Mutating a minibinder against HypA

The target is the hydrogenase maturation factor HypA from Bacteroidota.

Target sequence: MHELSIASALSETVLETGLKGNLVKITRVNIAIGQLAQIVPEIFEFAFRECVRDTIASDAELDIEIINTRLKCRNCLSEFEMPDDSWGCMKCSSTELDIINGKELFVKSIEGEEDGNKNNEEYSRQEPEQG

Starting minibinder sequence: KRKKINLFKFIRFHDDVIYMATIYHLGDDEITEEEEERMEKKARRALRELVENGGEPIIDDDDGFIFYAYYRRQ

In silico complex, binder last:
Amino acid sequence: MHELSIASALSETVLETGLKGNLVKITRVNIAIGQLAQIVPEIFEFAFRECVRDTIASDAELDIEIINTRLKCRNCLSEFEMPDDSWGCMKCSSTELDIINGKELFVKSIEGEEDGNKNNEEYSRQEPEQG
Amino acid sequence: KRKKINLFKFIRFHDDVIYMATIYHLGDDEITEEEEERMEKKARRALRELVENGGEPIIDDDDGFIFYAYYRRQ
């Protein structure tokens, strides 16, 4: 199931980013899913919840936005958002169209809470990351 | 204390293959809106090229950003 594989890959990035950003809790993950991404949002959300269980993101609110498909006509170079049942360029009726947006899932941002006491210089340097 | 962190990870699924583009910012400065838009367009273009051509991973150094696009079969 590709939603699980995608959710696993995104959860790794979300958790890594939060930890490197000194978050002790992730409270919101902002996600955009293109109309043509072939991702069912409900299945993705369920999979993501399982991937982040017992982590700093376990209670995070998922904010999912669906992004309209954008097309570019190869004949007249017009760019437009695809209507519900479009099959040609809205200006010249050409069927030579490029999809320039709408096929991706994108993690836009995360929000969370820092530890208010994290600026403690007395604990010396952070330990190096092992690769 | 609340904090917001922007991410630069794009994922496209096509024909049972997962294509990914990740952008690492090398500096401590906040990126500009112009830089963000440029990196977003680069990521989408790279994913399209990988889907269409099926080539090797794309690795690029773009003036303060490291860009890495690749795919794996699910």
């Amino acid at each position: 199931m590709h939603e699980l594989s995608i959710a696993s890959a995104l959860s790794e990035t979300v958790l890594e980013t939060g930890l490197k950003g000194n978050l002790v809790k992730i409270t919101r993950v902002n996600i955009a899913i293109g109309q043509l991404a072939q991702i069912v949002p409900e299945i993705f959300e369920f999979a993501f919840r399982e991937c982040v269980r017992d982590t700093i993101a376990s209670d995070a609110e998922l904010d999912i936005e669906i992004i309209n498909t954008r097309l570019k006509c190869r004949n007249c170079l017009s760019e437009f958002e695809m209507p519900d049942d479009s099959w040609g360029c809205m200006k010249c009726s050409s069927t030579e169209l490029d999809i320039i947006n709408g096929k991706e899932l994108f993690v836009k941002s995360i929000e969370g809470e820092e530890d208010g006491n994290k600026n403690n210089e007395e604990y010396s340097r952070q330990e190096p990351e092992q690769g | 204390k609340r904090k917001k962190i922007n991410l630069f990870k794009f994922i496209r699924f096509h024909d049972d293959v997962i294509y990914m583009a990740t952008i690492y910012h090398l500096g401590d400065d906040e990126i500009t809106e112009e830089e963000e838009e440029r990196m977003e367009k680069k990521a989408r273009r790279a994913l399209r090229e990988l889907v269409e051509n099926g080539g090797e991973p794309i690795i690029d150094d773009d003036d303060g950003f490291i860009f890495y696009a690749y795919y794996r079969r699910q």

Every structure and outcome here reflects how a prediction model sees the interface, and none comes from a laboratory measurement.

Q: Would the binder be expected to bind better or worse after F10I, in its second strand?

A: Worse, apparently. Binder Phe10 rests against target Phe106, and isoleucine keeps that contact while also reaching target Glu104. A flat aromatic ring may suit the neighboring phenylalanine better than a branched side chain does. The starting sequence remains the best design so far.

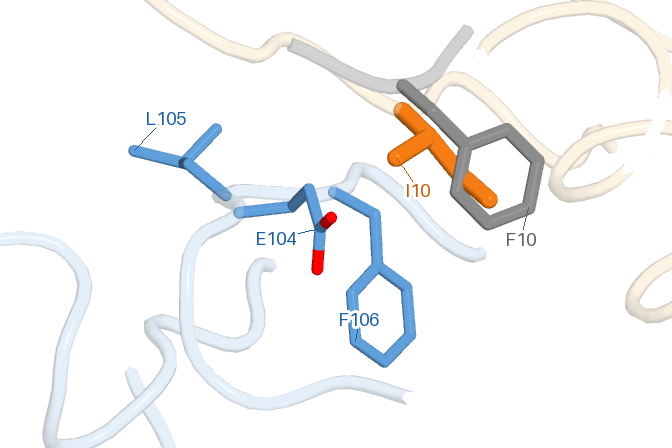
F10I beside target Glu104 and Phe106, with the old side chain gray, the new one orange and target residues blue. Dashes in these pictures mark polar contacts in a single prediction; only those that persist from model to model count as bonds in the text.

Q: Is the R44W variant, altered in the binder's first helix, worth synthesizing if the goal is tighter binding?

A: No, it is predicted to bind worse. Binder Arg44 forms a hydrogen bond with target Asn101 and a salt bridge with target Glu104. Tryptophan touches both residues but makes neither bond, which suggests that this polar patch needs matching chemistry more than bulk. Arg44 stays.

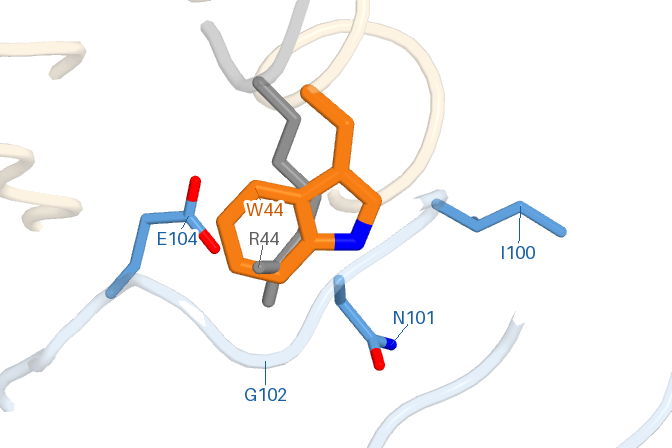
R44W with target Asn101 and Glu104.

Q: Does L7W, in the second strand, make this a weaker binder?

A: Yes, weaker in the prediction. Binder Leu7 lies against target Val14, Thr17 and Val107. Tryptophan adds target Thr13 and Ile110, but the backbone hydrogen bond to target Lys108 disappears. The large ring may fit awkwardly between the target's helix and strand, despite touching more residues. Leucine is retained.

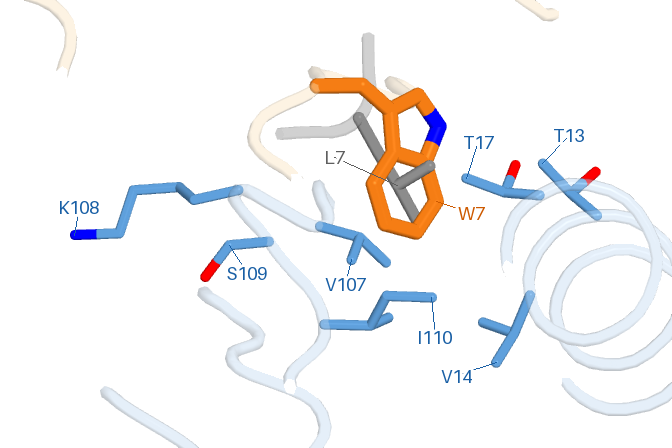
L7W among target Thr13, Val14, Thr17, Val107, Lys108 and Ile110.

Q: Compare the F13L variant with the best design so far: which is modelled to bind more tightly?

A: The F13L variant. In the binder's second strand, phenylalanine and leucine both contact target His2, and elsewhere binder Ile5 loses touch with target Thr17. The smaller hydrophobic side chain may settle more easily here, but the contacts do not explain the gain. F13L is carried forward.

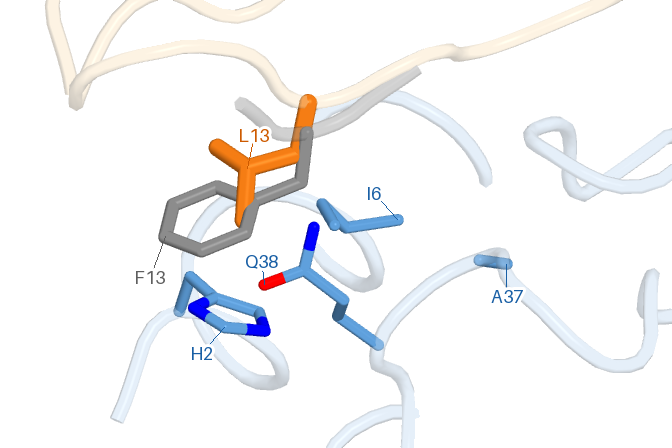
F13L near target His2 and Ile6.

Q: What happens to affinity when K9S is introduced into the second strand?

A: Predicted affinity rises. Binder Lys9 touches target Leu10, Thr13 and Val107 and hydrogen-bonds to Thr13, whereas serine keeps only the backbone hydrogen bond to Val107. Binder Met20 now meets target Ala9, binder Ile5 regains target Thr17, and binder Leu7 trades its contacts with the target's helix for target Ser109. Perhaps a short side chain lets the surrounding surfaces fit together better. K9S joins F13L in the best design so far.

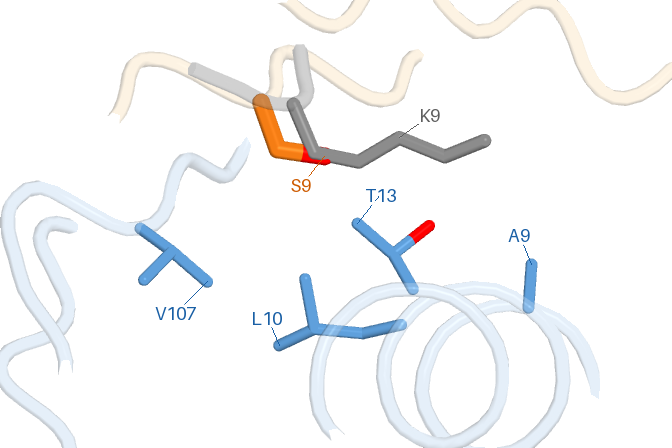
K9S with target Ala9, Leu10, Thr13 and Val107.

Q: Does K1R, at the start of the first strand, make the binder–target association less stable?

A: No, computed stability is about the same. Lysine and arginine each make a backbone hydrogen bond and a salt bridge with target Glu114, so either positive side chain seems to serve. The binder keeps Lys1.

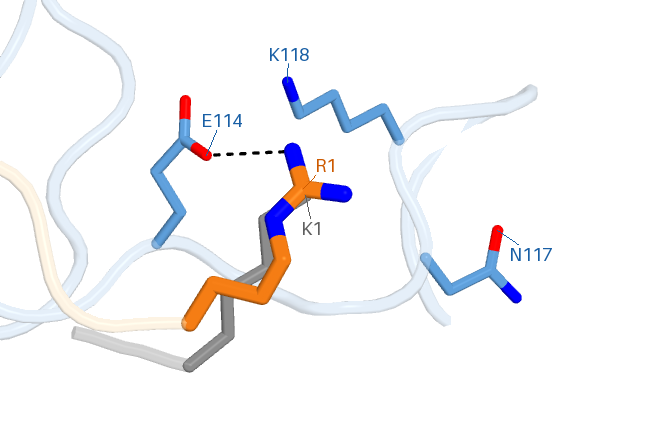
K1R next to target Glu114.

Q: Would predicted binding be better or worse after F10W?

A: Far worse. Tryptophan preserves the binder's contact with target Phe106 and adds target Glu104, while binder Asp28 comes near the similarly negative target Glu114. That repulsion may contribute, though the contacts hardly account for so large a drop. Aromatic character alone appears insufficient, and Phe10 stays.

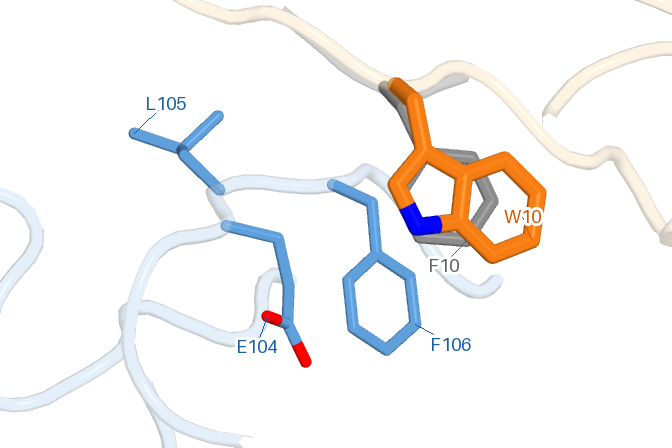
F10W alongside target Glu104, Leu105 and Phe106.

Q: Is the R48L variant, changed in the first helix, worth making for tighter binding?

A: Probably not; predicted binding looks unchanged. Binder Arg48 only grazes target Ile100, and leucine finds no lasting partner on the target. In this design there seems to be little to lose at that position. The mutation is set aside.

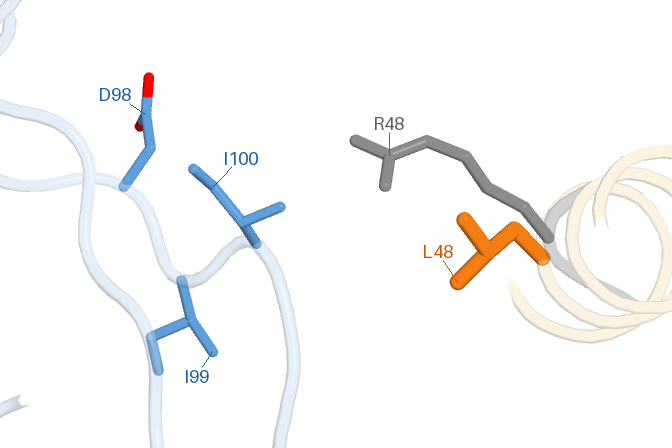
R48L with target Asp98, Ile99 and Ile100.

Q: Does L47E, one position earlier in that helix, weaken binding?

A: Yes, the variant is predicted to be weaker. Binder Leu47 leans against target Glu104, but glutamate holds no consistent contact with the target. A likely reason is that the mutation removes a hydrophobic surface and puts a negative charge near another. It is not kept.

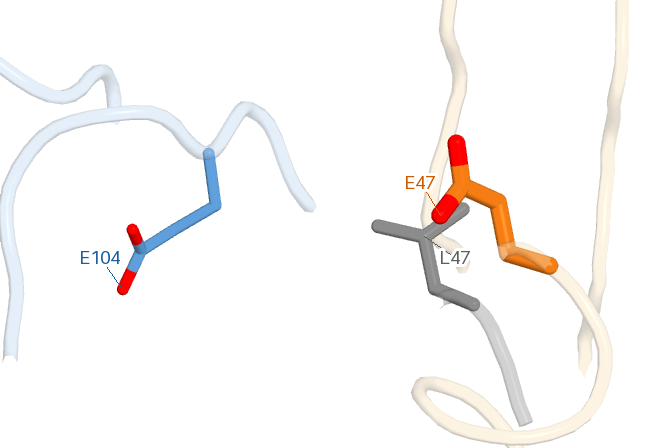
L47E and target Glu104.

Q: Which is expected to bind more tightly, the K4I variant or the best design so far?

A: Neither; they look equivalent. Lys4, in the binder's first strand, lies across target Ser109 and Glu111, while isoleucine touches only Glu111. Neither the positive charge nor the serine contact appears essential. Lys4 remains.

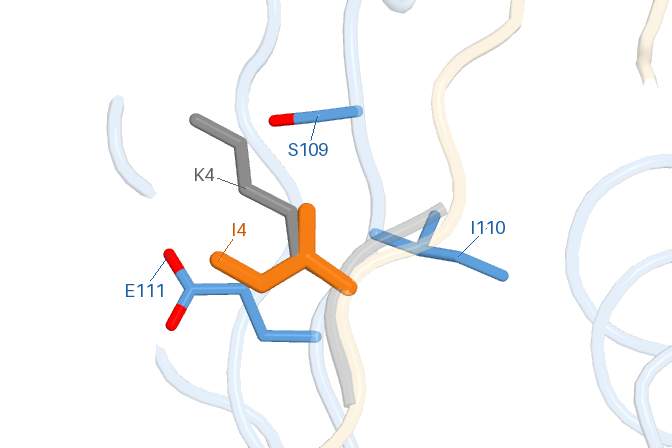
K4I beside target Ser109, Ile110 and Glu111.

Q: What happens to affinity when K4R is introduced instead?

A: Computed affinity holds steady. Arginine keeps lysine's contacts and adds a hydrogen bond to target Ser109 and a salt bridge to target Glu111. Such bonds compete with water, which may be why they bring no clear benefit here. The binder again keeps Lys4.

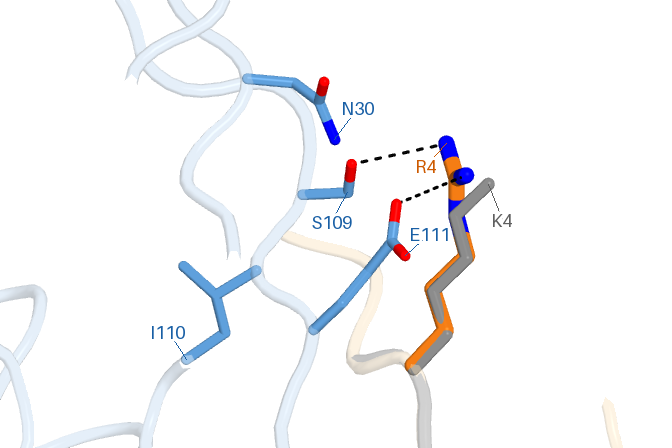
K4R with target Ser109 and Glu111.

Q: Does L47F, in the first helix, make the association less stable?

A: No, the modelled association becomes far more stable. Phenylalanine contacts target Glu104, as leucine does. Elsewhere, binder Leu7, Phe8 and Ile11 gain contacts with target Thr17, Lys108 and Leu105, respectively, while others lapse, including that of binder Ile18 with target Ser5. The broad, uncharged ring may seat the binder better, although the contacts only partly explain a gain this large. L47F is carried forward with K9S and F13L.

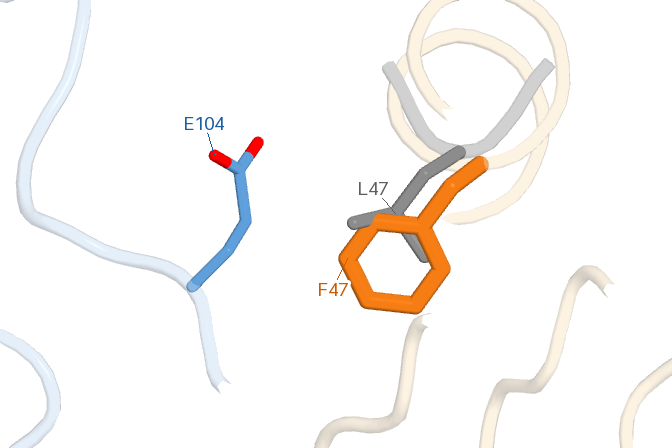
L47F and target Glu104.

Q: With Phe47 in place, would the binder bind better or worse after F10I?

A: Worse, according to the prediction. Both side chains touch target Glu104 and Phe106, but nearby contacts shift, and binder Leu7 and Phe8 lose target Thr17 and Lys108, respectively. Isoleucine falls short in both backgrounds, which points to a preference for phenylalanine's shape. Phe10 is retained.

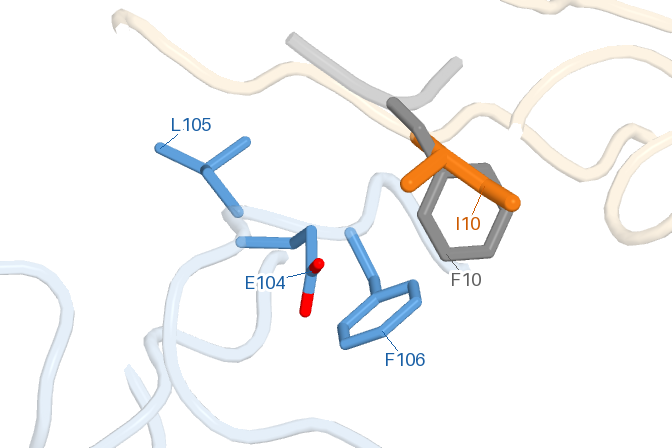
F10I with target Glu104, Leu105 and Phe106.

Q: Is the L26N variant, altered in a binder loop, worth synthesizing for tighter binding?

A: No, it is expected to bind far worse. Binder Leu26 rests on target Lys20, which asparagine only brushes. Lysine's long hydrocarbon stem plausibly suits a hydrophobic partner better than a polar amide. Losses elsewhere, including a salt bridge that binder Arg48 now makes with target Glu104, may add to the cost. Leu26 stays.

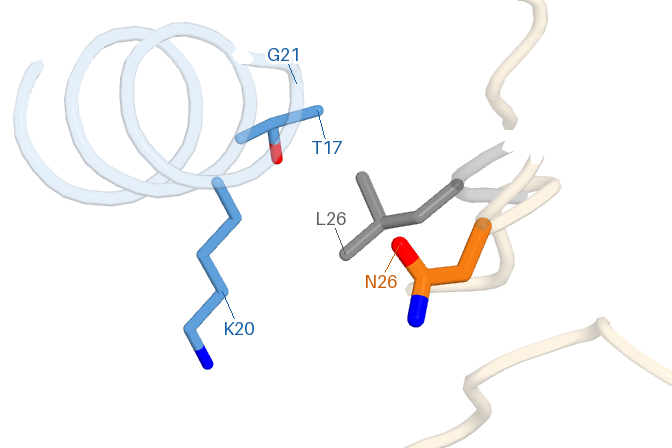
L26N near target Thr17, Lys20 and Gly21.

Q: Does F10V make this a weaker binder of the target?

A: Yes, it is modelled as weaker. Valine still reaches target Glu104 and Phe106, but the adjacent binder Ile11 loses side-chain contact with target Ile6 and Leu105. Like isoleucine, valine branches close to the backbone and probably cannot reproduce the fit of the phenyl ring. The mutation is dropped.

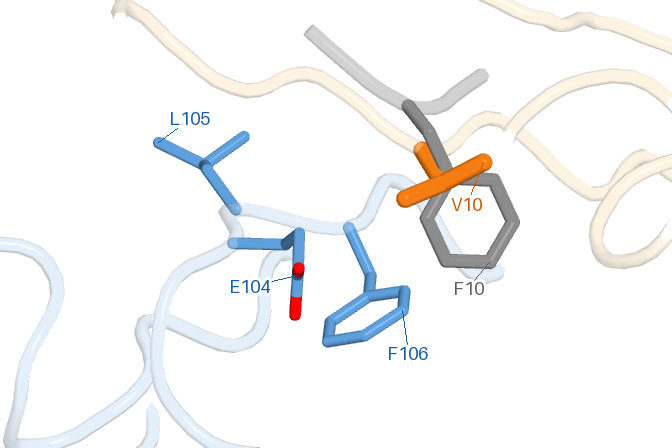
F10V beside target Glu104, Leu105 and Phe106.

Q: Compare the Y68H variant, changed in the fifth strand, with the best design so far: which binds more tightly?

A: Neither; the predictions look equivalent. Binder Tyr68 makes only glancing contact with target Thr13 and Glu16, and histidine has no persistent contact at all. The position seems peripheral, and tyrosine is left in place.

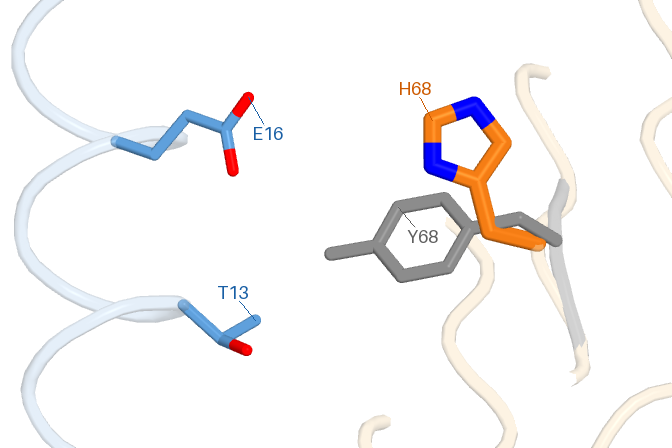
Y68H with target Thr13 and Glu16.

Q: What happens to affinity when L7V is introduced into the second strand?

A: Predicted affinity stays about the same. Binder Leu7 touches target Thr17 and Val107, while valine keeps Thr17 and exchanges Val107 for target Ser109 and Ile110. This site seems to accept a smaller aliphatic side chain more readily than the bulky tryptophan tried earlier. Leu7 is kept.

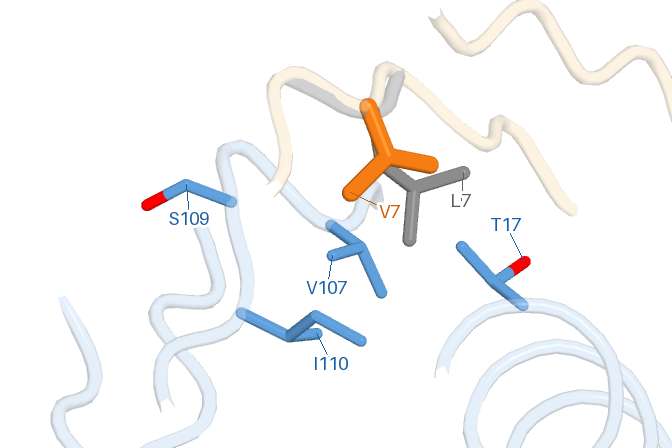
L7V among target Thr17, Val107, Ser109 and Ile110.

The best design overall carries K9S, F13L and L47F. It is predicted to bind far better than the starting design, and its interface is modelled with confidence.

Final sequence: KRKKINLFSFIRLHDDVIYMATIYHLGDDEITEEEEERMEKKARRAFRELVENGGEPIIDDDDGFIFYAYYRRQ

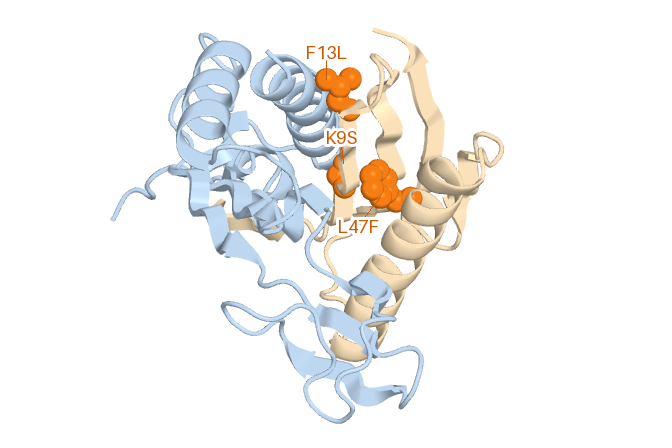
The final complex, with the target pale blue, the binder pale orange and the side chains changed by K9S, F13L and L47F as orange spheres.

Against HypA, the predictions favor a binder that pairs with the target's strand, using backbone hydrogen bonds from binder Lys1, Lys3, Ile5, Ser9 and Ile11 to target Glu114, Gly112, Ile110, Val107 and Leu105, respectively. Alongside that pairing, hydrophobic binder residues such as Ile5, Leu7, Ile11 and Met20 cover the target's helix.

Among the binder side chains tested, they favor leucine or valine at position 7, serine over lysine at 9, phenylalanine at 10, leucine over phenylalanine at 13, and leucine at 26 against target Lys20. Around target Glu104, they favor the positive charge of binder Arg44 and the uncharged ring of binder Phe47. Binder positions 1, 4, 48 and 68 tolerate the mutations tried, although Arg48 is tested before it gains its bonds to target Ile100 and Glu104. The binder choices that the predictions advise against are tryptophan at 7, 10 or 44, isoleucine or valine at 10, a polar asparagine at 26, and a negative glutamate at 47.